User: The target is precorrin-8X methylmutase from Methylomonas koyamae.

Target sequence: MSHNIQTEQLTQAGQQIEHDSFAIVDREVGEHNYSDGQWQVVRRMIHATADFEFNGLTEFSERAVEGGIQAILNGAPIVADVEMICVGLSQPRLAHFGIRACQFIADADVIAAAKQVNSTRAVQAMRKAQRLGLIDSGIVAVGNAPTALLEVLRMIKEDGIKPALIVGMPVGFVSAAESKDLLAELHDVPWIITRGRKGGSTLVVAAIHALLSLAETQQKNG

Starting binder: MTEFEKALQEFLQRHKDALKQNRESLVEENGGASEDEIDELMNGQGLFPLFLPSLADFIEDPFQ

Co-folded model of the target and the binder:
């Protein structure tokens, strides 16, 4: 590997600081009922926010972690509700798996369609992603928009699509909690949620990065 | 100016449009919320620390 000595030492120092931070989270969280894979997701979410309430608020459908890992290994696209999720995701790690992260909320056609039918832009952005074939077998990542989540639920029920994973963590005062409660009623699509008002791009990125790490580890061992 | 403050300024400038878009999304989804309530949602997300990758990633390429 062709690194200068300073870069390698700084990279090793960075890895040690991250390892020490996770060890602090492990010691301070106390007891939890998550599987090892689920805990890797929740631990990273706690680390990203310094909020231990995500031990408990974070819920997983059956096989959500396994489904997420498989989606990553298959190079599934990630459809985000806002650009900040795409910004936060590590592009080299996504490229390793052939994964493209996309969002459409600012596209001119999305904005125009939202005005025409008096919907949020998030709804029309998800409809555009569906037309492009990105939702079926894709990873849906929602940090801001309960209406994006509700639209994907409509697509599953009415249009027969099956995302590989839904990371449903919209933050907010209006409909965020309810949209996640509705998502959690699904049994045939893997999902990860945060109950209540808490959510946001930060948590979505943390969850996906944990799944990337698990997929990287499985690839090396398997 | 510290390395952290430099990284923060560059993050904010580099991602100005994405930060604005994120806030606009919160306004659109939280009908009736005051400007202060939207600011609370924006600030409570902790966007800069998350989008500054792990210290290892930051050291290698802090300002992509």
């Amino acid at each position: 590997m062709s690194h200068n000595i300073q870069t390698e030492q700084l990279t090793q120092a960075g890895q040690q600081i991250e390892h020490d931070s996770f060890a602090i989270v492990d010691r301070e969280v106390g007891e939890h009922n998550y599987s090892d894979g689920q805990w890797q997701v929740v631990r990273r979410m706690i680390h990203a926010t310094a909020d231990f309430e995500f031990n408990g608020l974070t819920e997983f459908s059956e096989r959500a972690v396994e489904g997420g890992i498989q989606a990553i290994l298959n190079g599934a696209p990630i459809v985000a509700d806002v650009e900040m999720i795409c910004v936060g995701l590590s592009q080299p790690r996504l490229a390793h798996f052939g994964i493209r992260a996309c969002q459409f909320i600012a596209d001119a056609d999305v904005i125009a369609a939202a005005k025409q039918v008096n919907s949020t832009r998030a709804v029309q952005a998800m409809r555009k992603a569906q037309r492009l074939g990105l939702i079926d077998s894709g990873i849906v990542a929602v940090g801001n928009a309960p209406t994006a989540l509700l639209e994907v639920l409509r697509m599953i029920k009415e249009d027969g699509i099956k995302p590989a994973l839904i990371v449903g963590m919209p933050v907010g005062f209006v409909s965020a909690a309810e949209s996640k409660d509705l998502l959690a009623e699904l049994h045939d699509v893997p999902w990860i949620i945060t109950r209540g008002r808490k959510g946001g791009s930060t948590l979505v990125v943390a969850a996906i990065h944990a799944l990337l790490s698990l997929a990287e580890t499985q690839q090396k061992n398997g | 100016m510290t390395e952290f403050e430099k990284a923060l300024q560059e993050f904010l400038q580099r991602h100005k449009d994405a930060l604005k878009q994120n806030r606009e999304s919160l306004v659109e989804e939280n009908g009736g919320a005051s400007e202060d309530e939207i600011d609370e949602l924006m600030n409570g997300q902790g966007l800069f620390p998350l989008f500054l990758p792990s210290l290892a990633d930051f050291i290698e390429d802090p300002f992509q």

Reply: Every structure and binding outcome here comes from computation, with no experimental measurement behind it.

User: What happens with glutamate in place of the binder's Leu50?

Reply: The design scores level with the starting binder, which remains the baseline. In helix 3, leucine rests against target Thr202 and Val205. Glutamate keeps the Val205 contact, forms a salt bridge with target Arg44 and hydrogen-bonds to His209. Meanwhile, binder Asn22 and Ser25 lose hydrogen bonds to the target, so gains and losses may cancel.

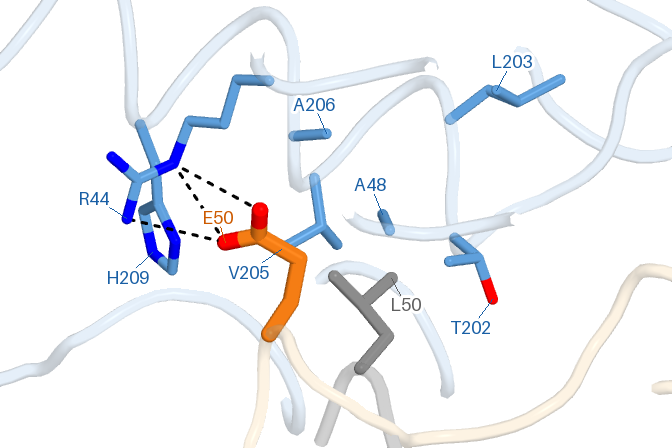
Glutamate (orange) in place of Leu50 (gray), with target residues including Arg44, Val205 and His209 in blue. Each close-up shows one of several predicted models, with close polar atoms joined by dashes; a bond that most other predictions lack is treated as absent in the text.

User: And alanine in place of Gly46?

Reply: It scores above the baseline and replaces it. This loop glycine only grazes target Thr202, whereas alanine hydrogen-bonds to it through the backbone, and binder Gln45 gains contact with target Val171. Being less flexible, alanine may steady the loop in a useful shape.

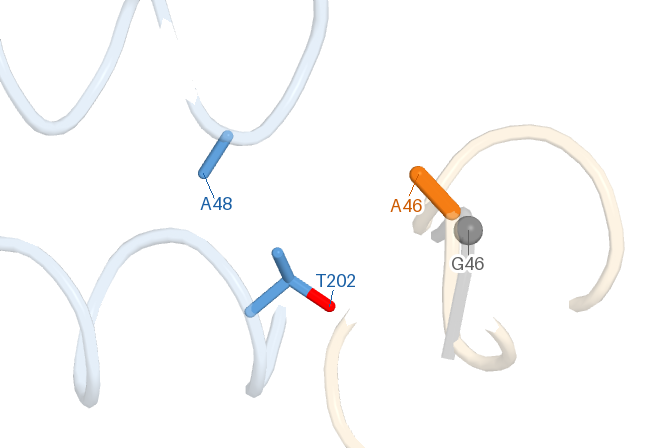
Alanine in place of Gly46, with target Ala48 and Thr202.

User: What about leucine in place of Gly31?

Reply: The result is essentially a tie, so glycine stays. Neither residue makes lasting contact with the target from this loop, leaving the added hydrophobic side chain without a partner there.

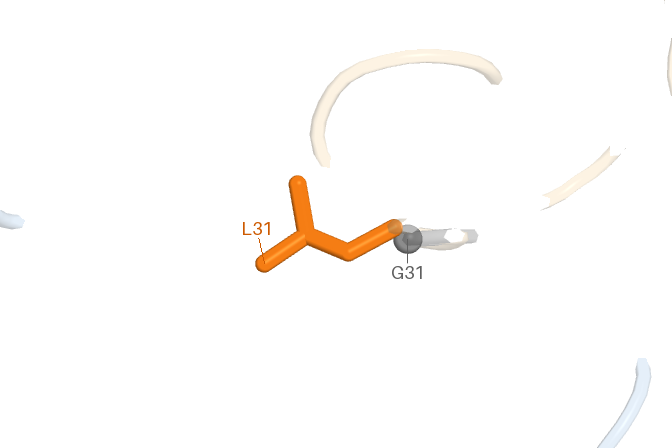
Leucine in place of Gly31, with no target residue close enough to show.

User: How does methionine in place of Glu60 fare?

Reply: It scores about even with the baseline and is not kept. The helix 3 glutamate has no stable target contact, and methionine only brushes target Thr7. Binder Ser54 gains a hydrogen bond to the backbone of target Val87, without evident benefit.

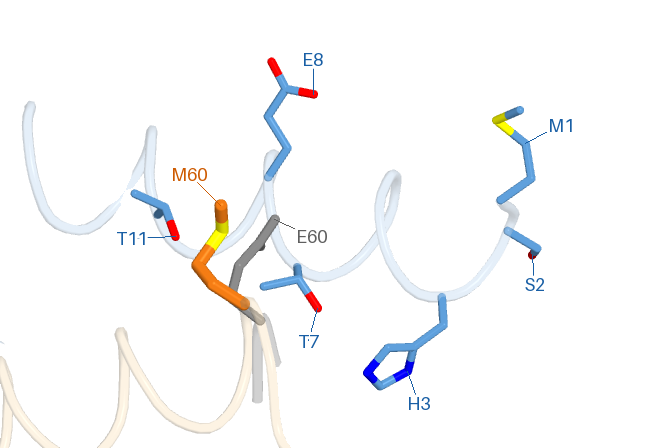
Methionine in place of Glu60, near target Thr7, Glu8 and Thr11.

User: What does arginine in place of Ser25 do?

Reply: This design scores far below the baseline and is dropped. Serine, in helix 1, touches and hydrogen-bonds to target Asn144. With arginine, the binder cannot be placed reliably, so its contacts are unknown. A long, positive side chain may be ill suited to a spot near the target's hydrophobic Val82 and Ile105 and positive Arg121.

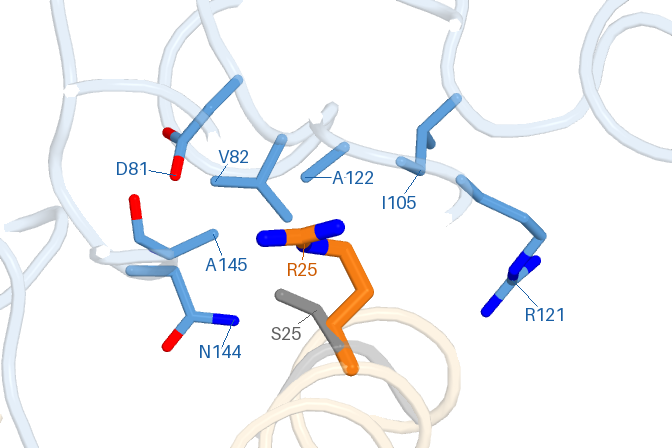
Arginine in place of Ser25, with target Val82, Ile105, Arg121 and Asn144.

User: And proline in place of Glu29?

Reply: Proline scores far below the baseline, so glutamate stays. From helix 1, glutamate lies against target Ala145, Pro146 and Thr147, hydrogen-bonding to both the backbone and side chain of Thr147. The mutant has no trustworthy predicted placement. Proline cannot reproduce those bonds and may also distort the helix.

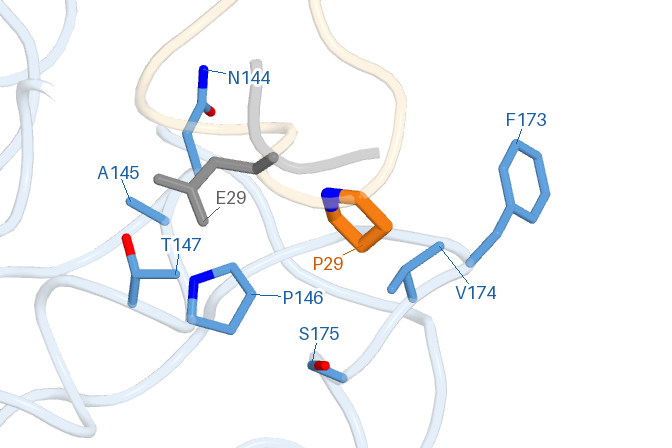
Proline in place of Glu29, overlaid on the baseline's pose beside target Ala145, Pro146 and Thr147.

User: How about tryptophan in place of His15?

Reply: Scoring above the baseline, this design becomes the new one. Histidine in helix 1 contacts target Val87, while tryptophan spreads across Met84, Val87 and Gly88. Binder Leu47 also gains contact with target Met84. The larger ring probably covers this nonpolar patch more fully.

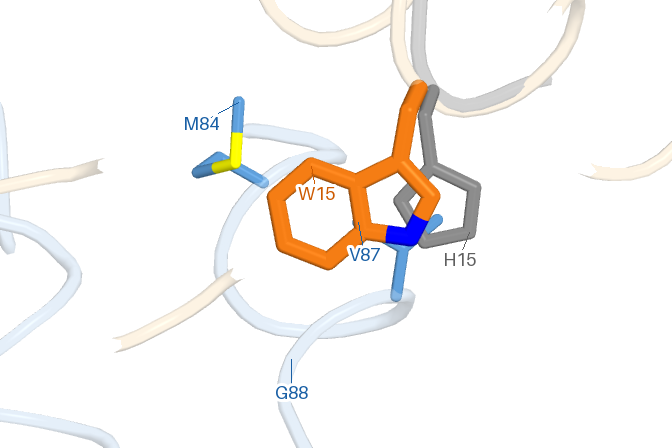
Tryptophan in place of His15, with target Met84, Val87 and Gly88.

User: What if a design combines isoleucine in place of Ser25, arginine in place of Ser54 and glutamate in place of Asp57?

Reply: The combination scores above the baseline, and all three mutations carry forward. Ile25 trades serine's hydrogen bond with target Asn144 for hydrophobic contact with Val82 and Ile105. In helix 3, Ser54 only skims target Val87, whereas arginine meets Gly88 and Ser90 and hydrogen-bonds to the Gly88 backbone. Binder Asp57 hardly reaches target Ser90, but the longer glutamate hydrogen-bonds to it and touches Pro92.

Elsewhere, binder Glu24 gains a salt bridge with target Arg121, and target Asn144 gains a hydrogen bond with binder Gln45 while losing one with the backbone of binder Asn22. No single mutation can be credited.

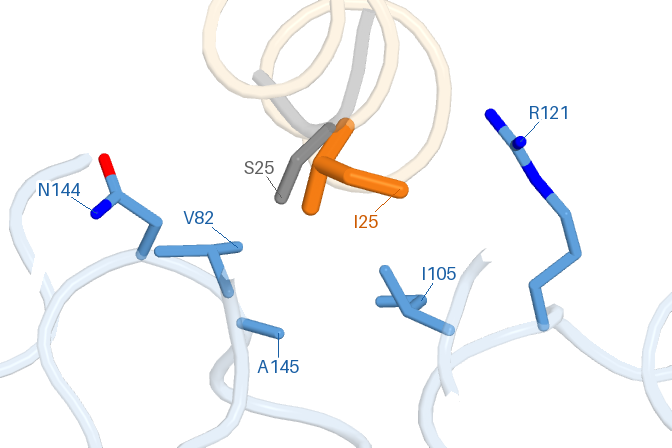
Isoleucine in place of Ser25, with target Val82, Ile105 and Asn144.

User: What comes of glutamate in place of Asn22?

Reply: It scores on a par with the baseline, which stands. The helix 1 asparagine hydrogen-bonds to target Asn144. Glutamate does too, adding a bond to target Ser201 and contact with Met84. The cost of partly burying a charge may offset those additions.

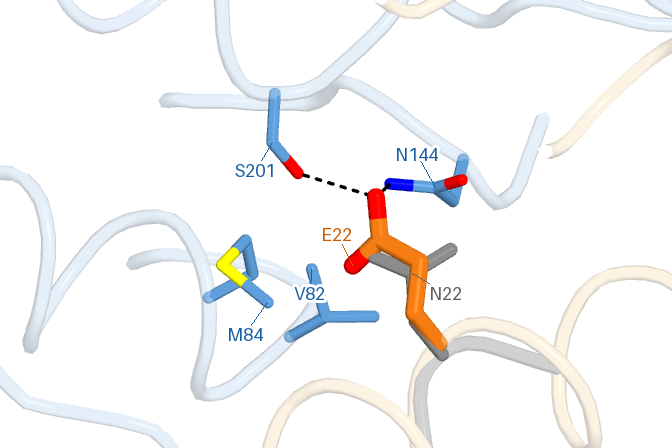
Glutamate in place of Asn22, with target Met84, Asn144 and Ser201.

User: And glutamate in place of Asp36?

Reply: The score hardly moves, and aspartate stays. This helix 2 mutation preserves the charge, and neither side chain engages the target.

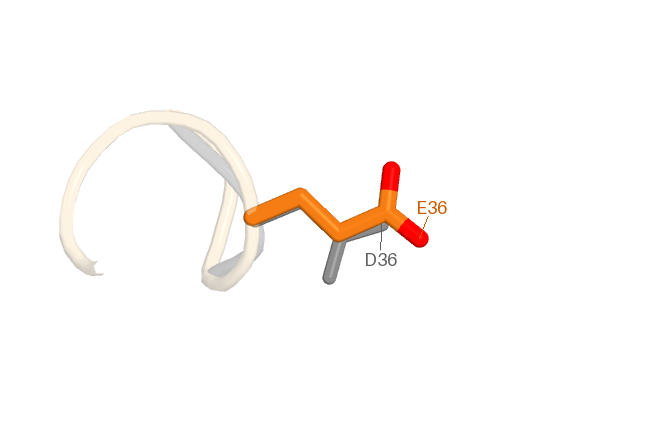
Glutamate in place of Asp36, with no target residue within drawing range.

User: What about glycine in place of Lys16?

Reply: That design scores level with the baseline and is set aside. Neither residue holds a target contact. Glycine can loosen a helix, but no penalty is apparent at this spot in helix 1.

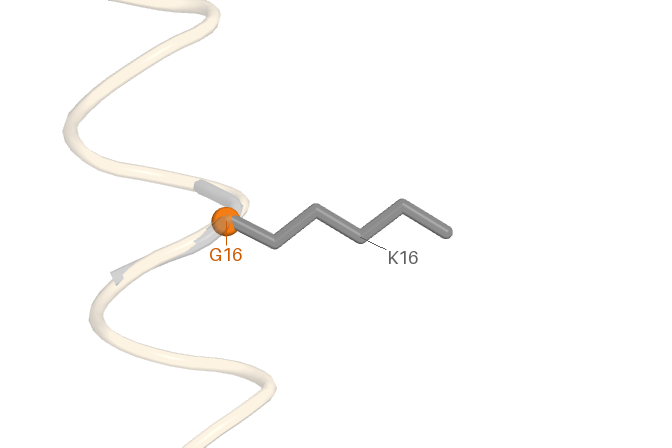
Glycine in place of Lys16, with no target residue nearby.

User: How does aspartate in place of Glu35 compare?

Reply: The two score about the same, leaving the baseline unchanged. Long or short, this acidic side chain in helix 2 makes no persistent contact with the target.

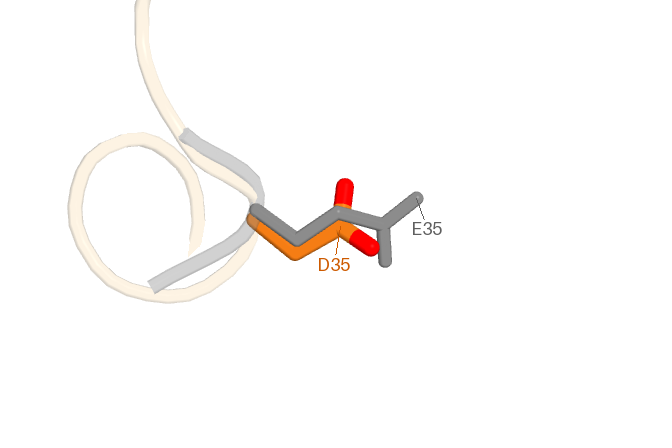
Aspartate in place of Glu35, with the target too distant to draw.

User: And glutamate in place of Pro53?

Reply: This one scores above the baseline and takes over. The contacts do not explain why: neither residue steadily touches the target, and binder Gln45 and Leu50 lose contact with target Val171 and Met84, respectively. One possibility is that helix 3 forms more readily without proline.

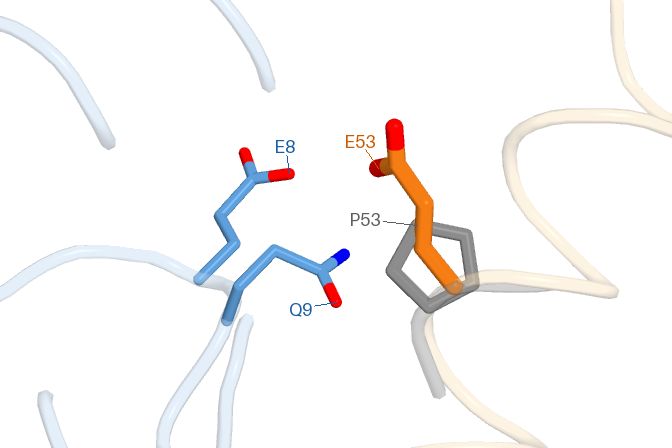
Glutamate in place of Pro53, with target Glu8 and Gln9.

User: On this baseline, what does leucine in place of Gly31 do?

Reply: It again scores level and is not adopted. Both residues merely graze target Val174. Binder Glu28 loses its contact with target Thr120 and its hydrogen bond to the Arg121 backbone, at no clear cost.

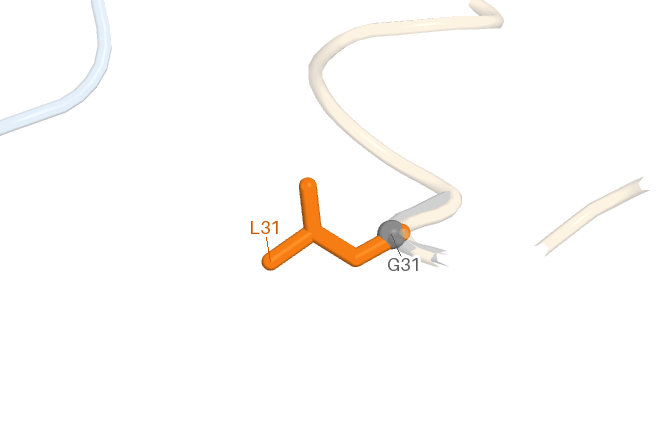
Leucine in place of Gly31, with no target residue near enough to appear.

User: What about glycine in place of Leu50?

Reply: Glycine scores below the baseline, so leucine stays. Leucine sits against target Gly88, Thr202 and Val205, and glycine gives up all those contacts. Since glutamate is tolerated here in an earlier design, the position seems to need a side chain that reaches the target, though not necessarily a hydrophobic one.

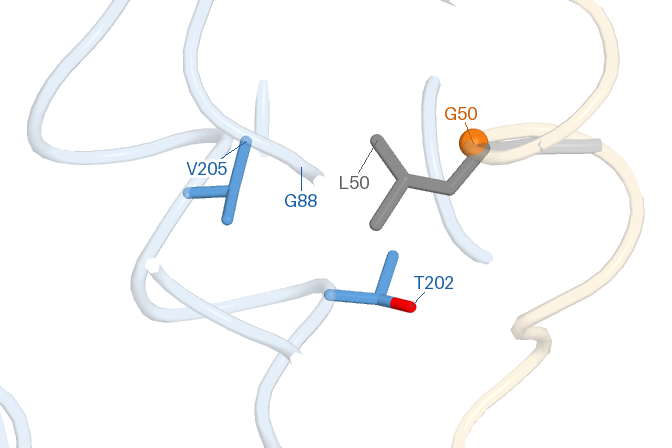
Glycine in place of Leu50, with target Gly88, Thr202 and Val205.

User: And aspartate in place of Ala18?

Reply: The design scores below the baseline and is discarded. Alanine in helix 1 nestles against target Glu83, Met84 and Val87. Aspartate brings a negative charge close to Glu83, and binder Arg14 loses its salbridge partner in that residue, along with its contact with target Val87. Binder Trp15 also loses touch with target Gly88. Charge repulsion is a likely cause.

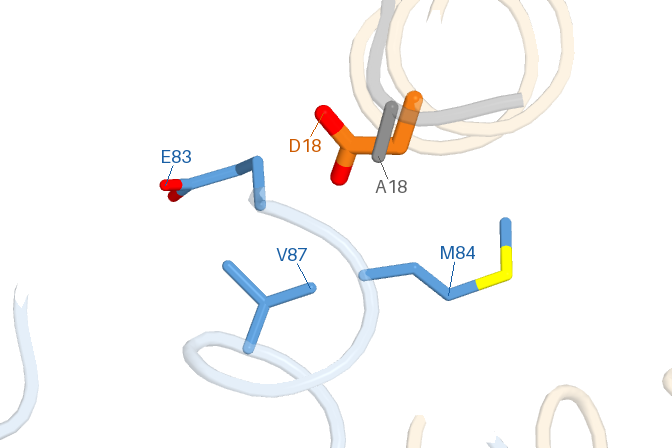
Aspartate in place of Ala18, with target Glu83, Met84 and Val87.

User: How do serine in place of Glu29, leucine in place of Asn30 and aspartate in place of Glu37 fare together?

Reply: They score below the baseline, and none is kept. Serine hydrogen-bonds to the backbone of target Asn144 but gives up glutamate's hold on Ala145, Pro146 and Thr147. In the binder's loop, Asn30 hydrogen-bonds to the backbones of target Phe173 and Val174, while leucine only leans on Phe173. Either acid at binder position 37, in helix 2, touches that same ring. Binder Glu28 and Leu41 also lose contacts. The missing hydrogen bonds plausibly matter, but the mutations' effects cannot be separated.

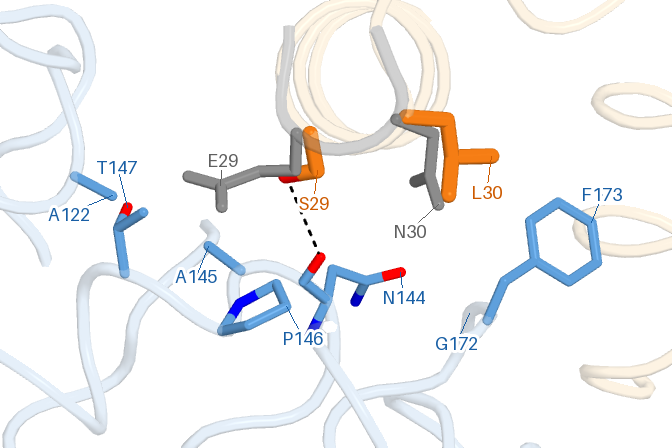
Serine in place of Glu29 and leucine in place of Asn30, with target Asn144, Thr147 and Phe173.

User: What about valine in place of Asn30, valine in place of Leu47 and methionine in place of Glu57?

Reply: Together they score below the baseline, which holds. Val30 touches target Phe173 but lacks asparagine's hydrogen bonds. In helix 3, Val47 preserves leucine's contact with target Met84. Binder Met57 leaves target Ser90 and Pro92 and only brushes Glu8 and Leu10, while binder Glu53 comes near the like-charged target Glu18. Lost polar contacts and repulsion may both contribute, though no mutation is isolated.

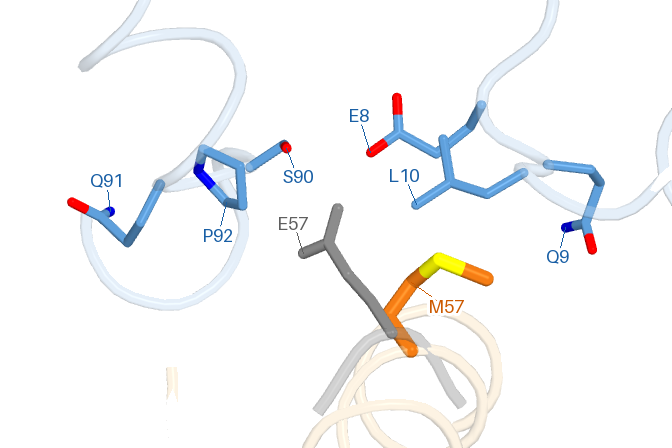
Methionine in place of Glu57, with target Glu8, Leu10, Ser90 and Pro92.

User: Which design is best overall?

Reply: The one carrying Trp15, Ile25, Ala46, Glu53, Arg54 and Glu57. It scores far above the starting binder, and its interface is predicted with confidence.

Final binder: MTEFEKALQEFLQRWKDALKQNREILVEENGGASEDEIDELMNGQALFPLFLERLAEFIEDPFQ

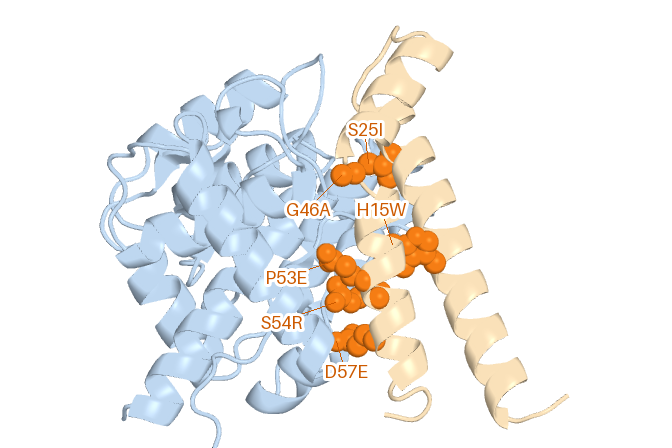
The final complex, with the target pale blue, the binder pale orange and side chains that differ from the start as orange spheres.

User: What does this target want from a binder?

Reply: The predictions favor nonpolar cover for the target's Met84, Val87 and Gly88 patch: a large aromatic at binder position 15 and a small, uncharged residue at 18, supported by Leu19 and Leu47. Binder position 50 does best with a side chain that reaches target Val205.

Around that core, they favor polar partners: binder Glu29 for target Thr147 and, with less direct evidence, binder Asn30 for the target backbone at Phe173 and Val174. Binder Asn22 and Gln45 hydrogen-bond to target Asn144 and Ser201, while salt bridges join binder Arg14 to target Glu83 and binder Glu24 and Glu28 to target Arg121. The binder's hydrophobic Ile25 and long, polar Arg54 and Glu57 are favored as a set, and its Ala46 and Glu53 may help by shaping the backbone.

On the binder, the predictions argue against arginine at 25, proline at 29, aspartate at 18 and glycine at 50, and they show little to gain from the mutations tried at peripheral positions 16, 31, 35, 36 and 60.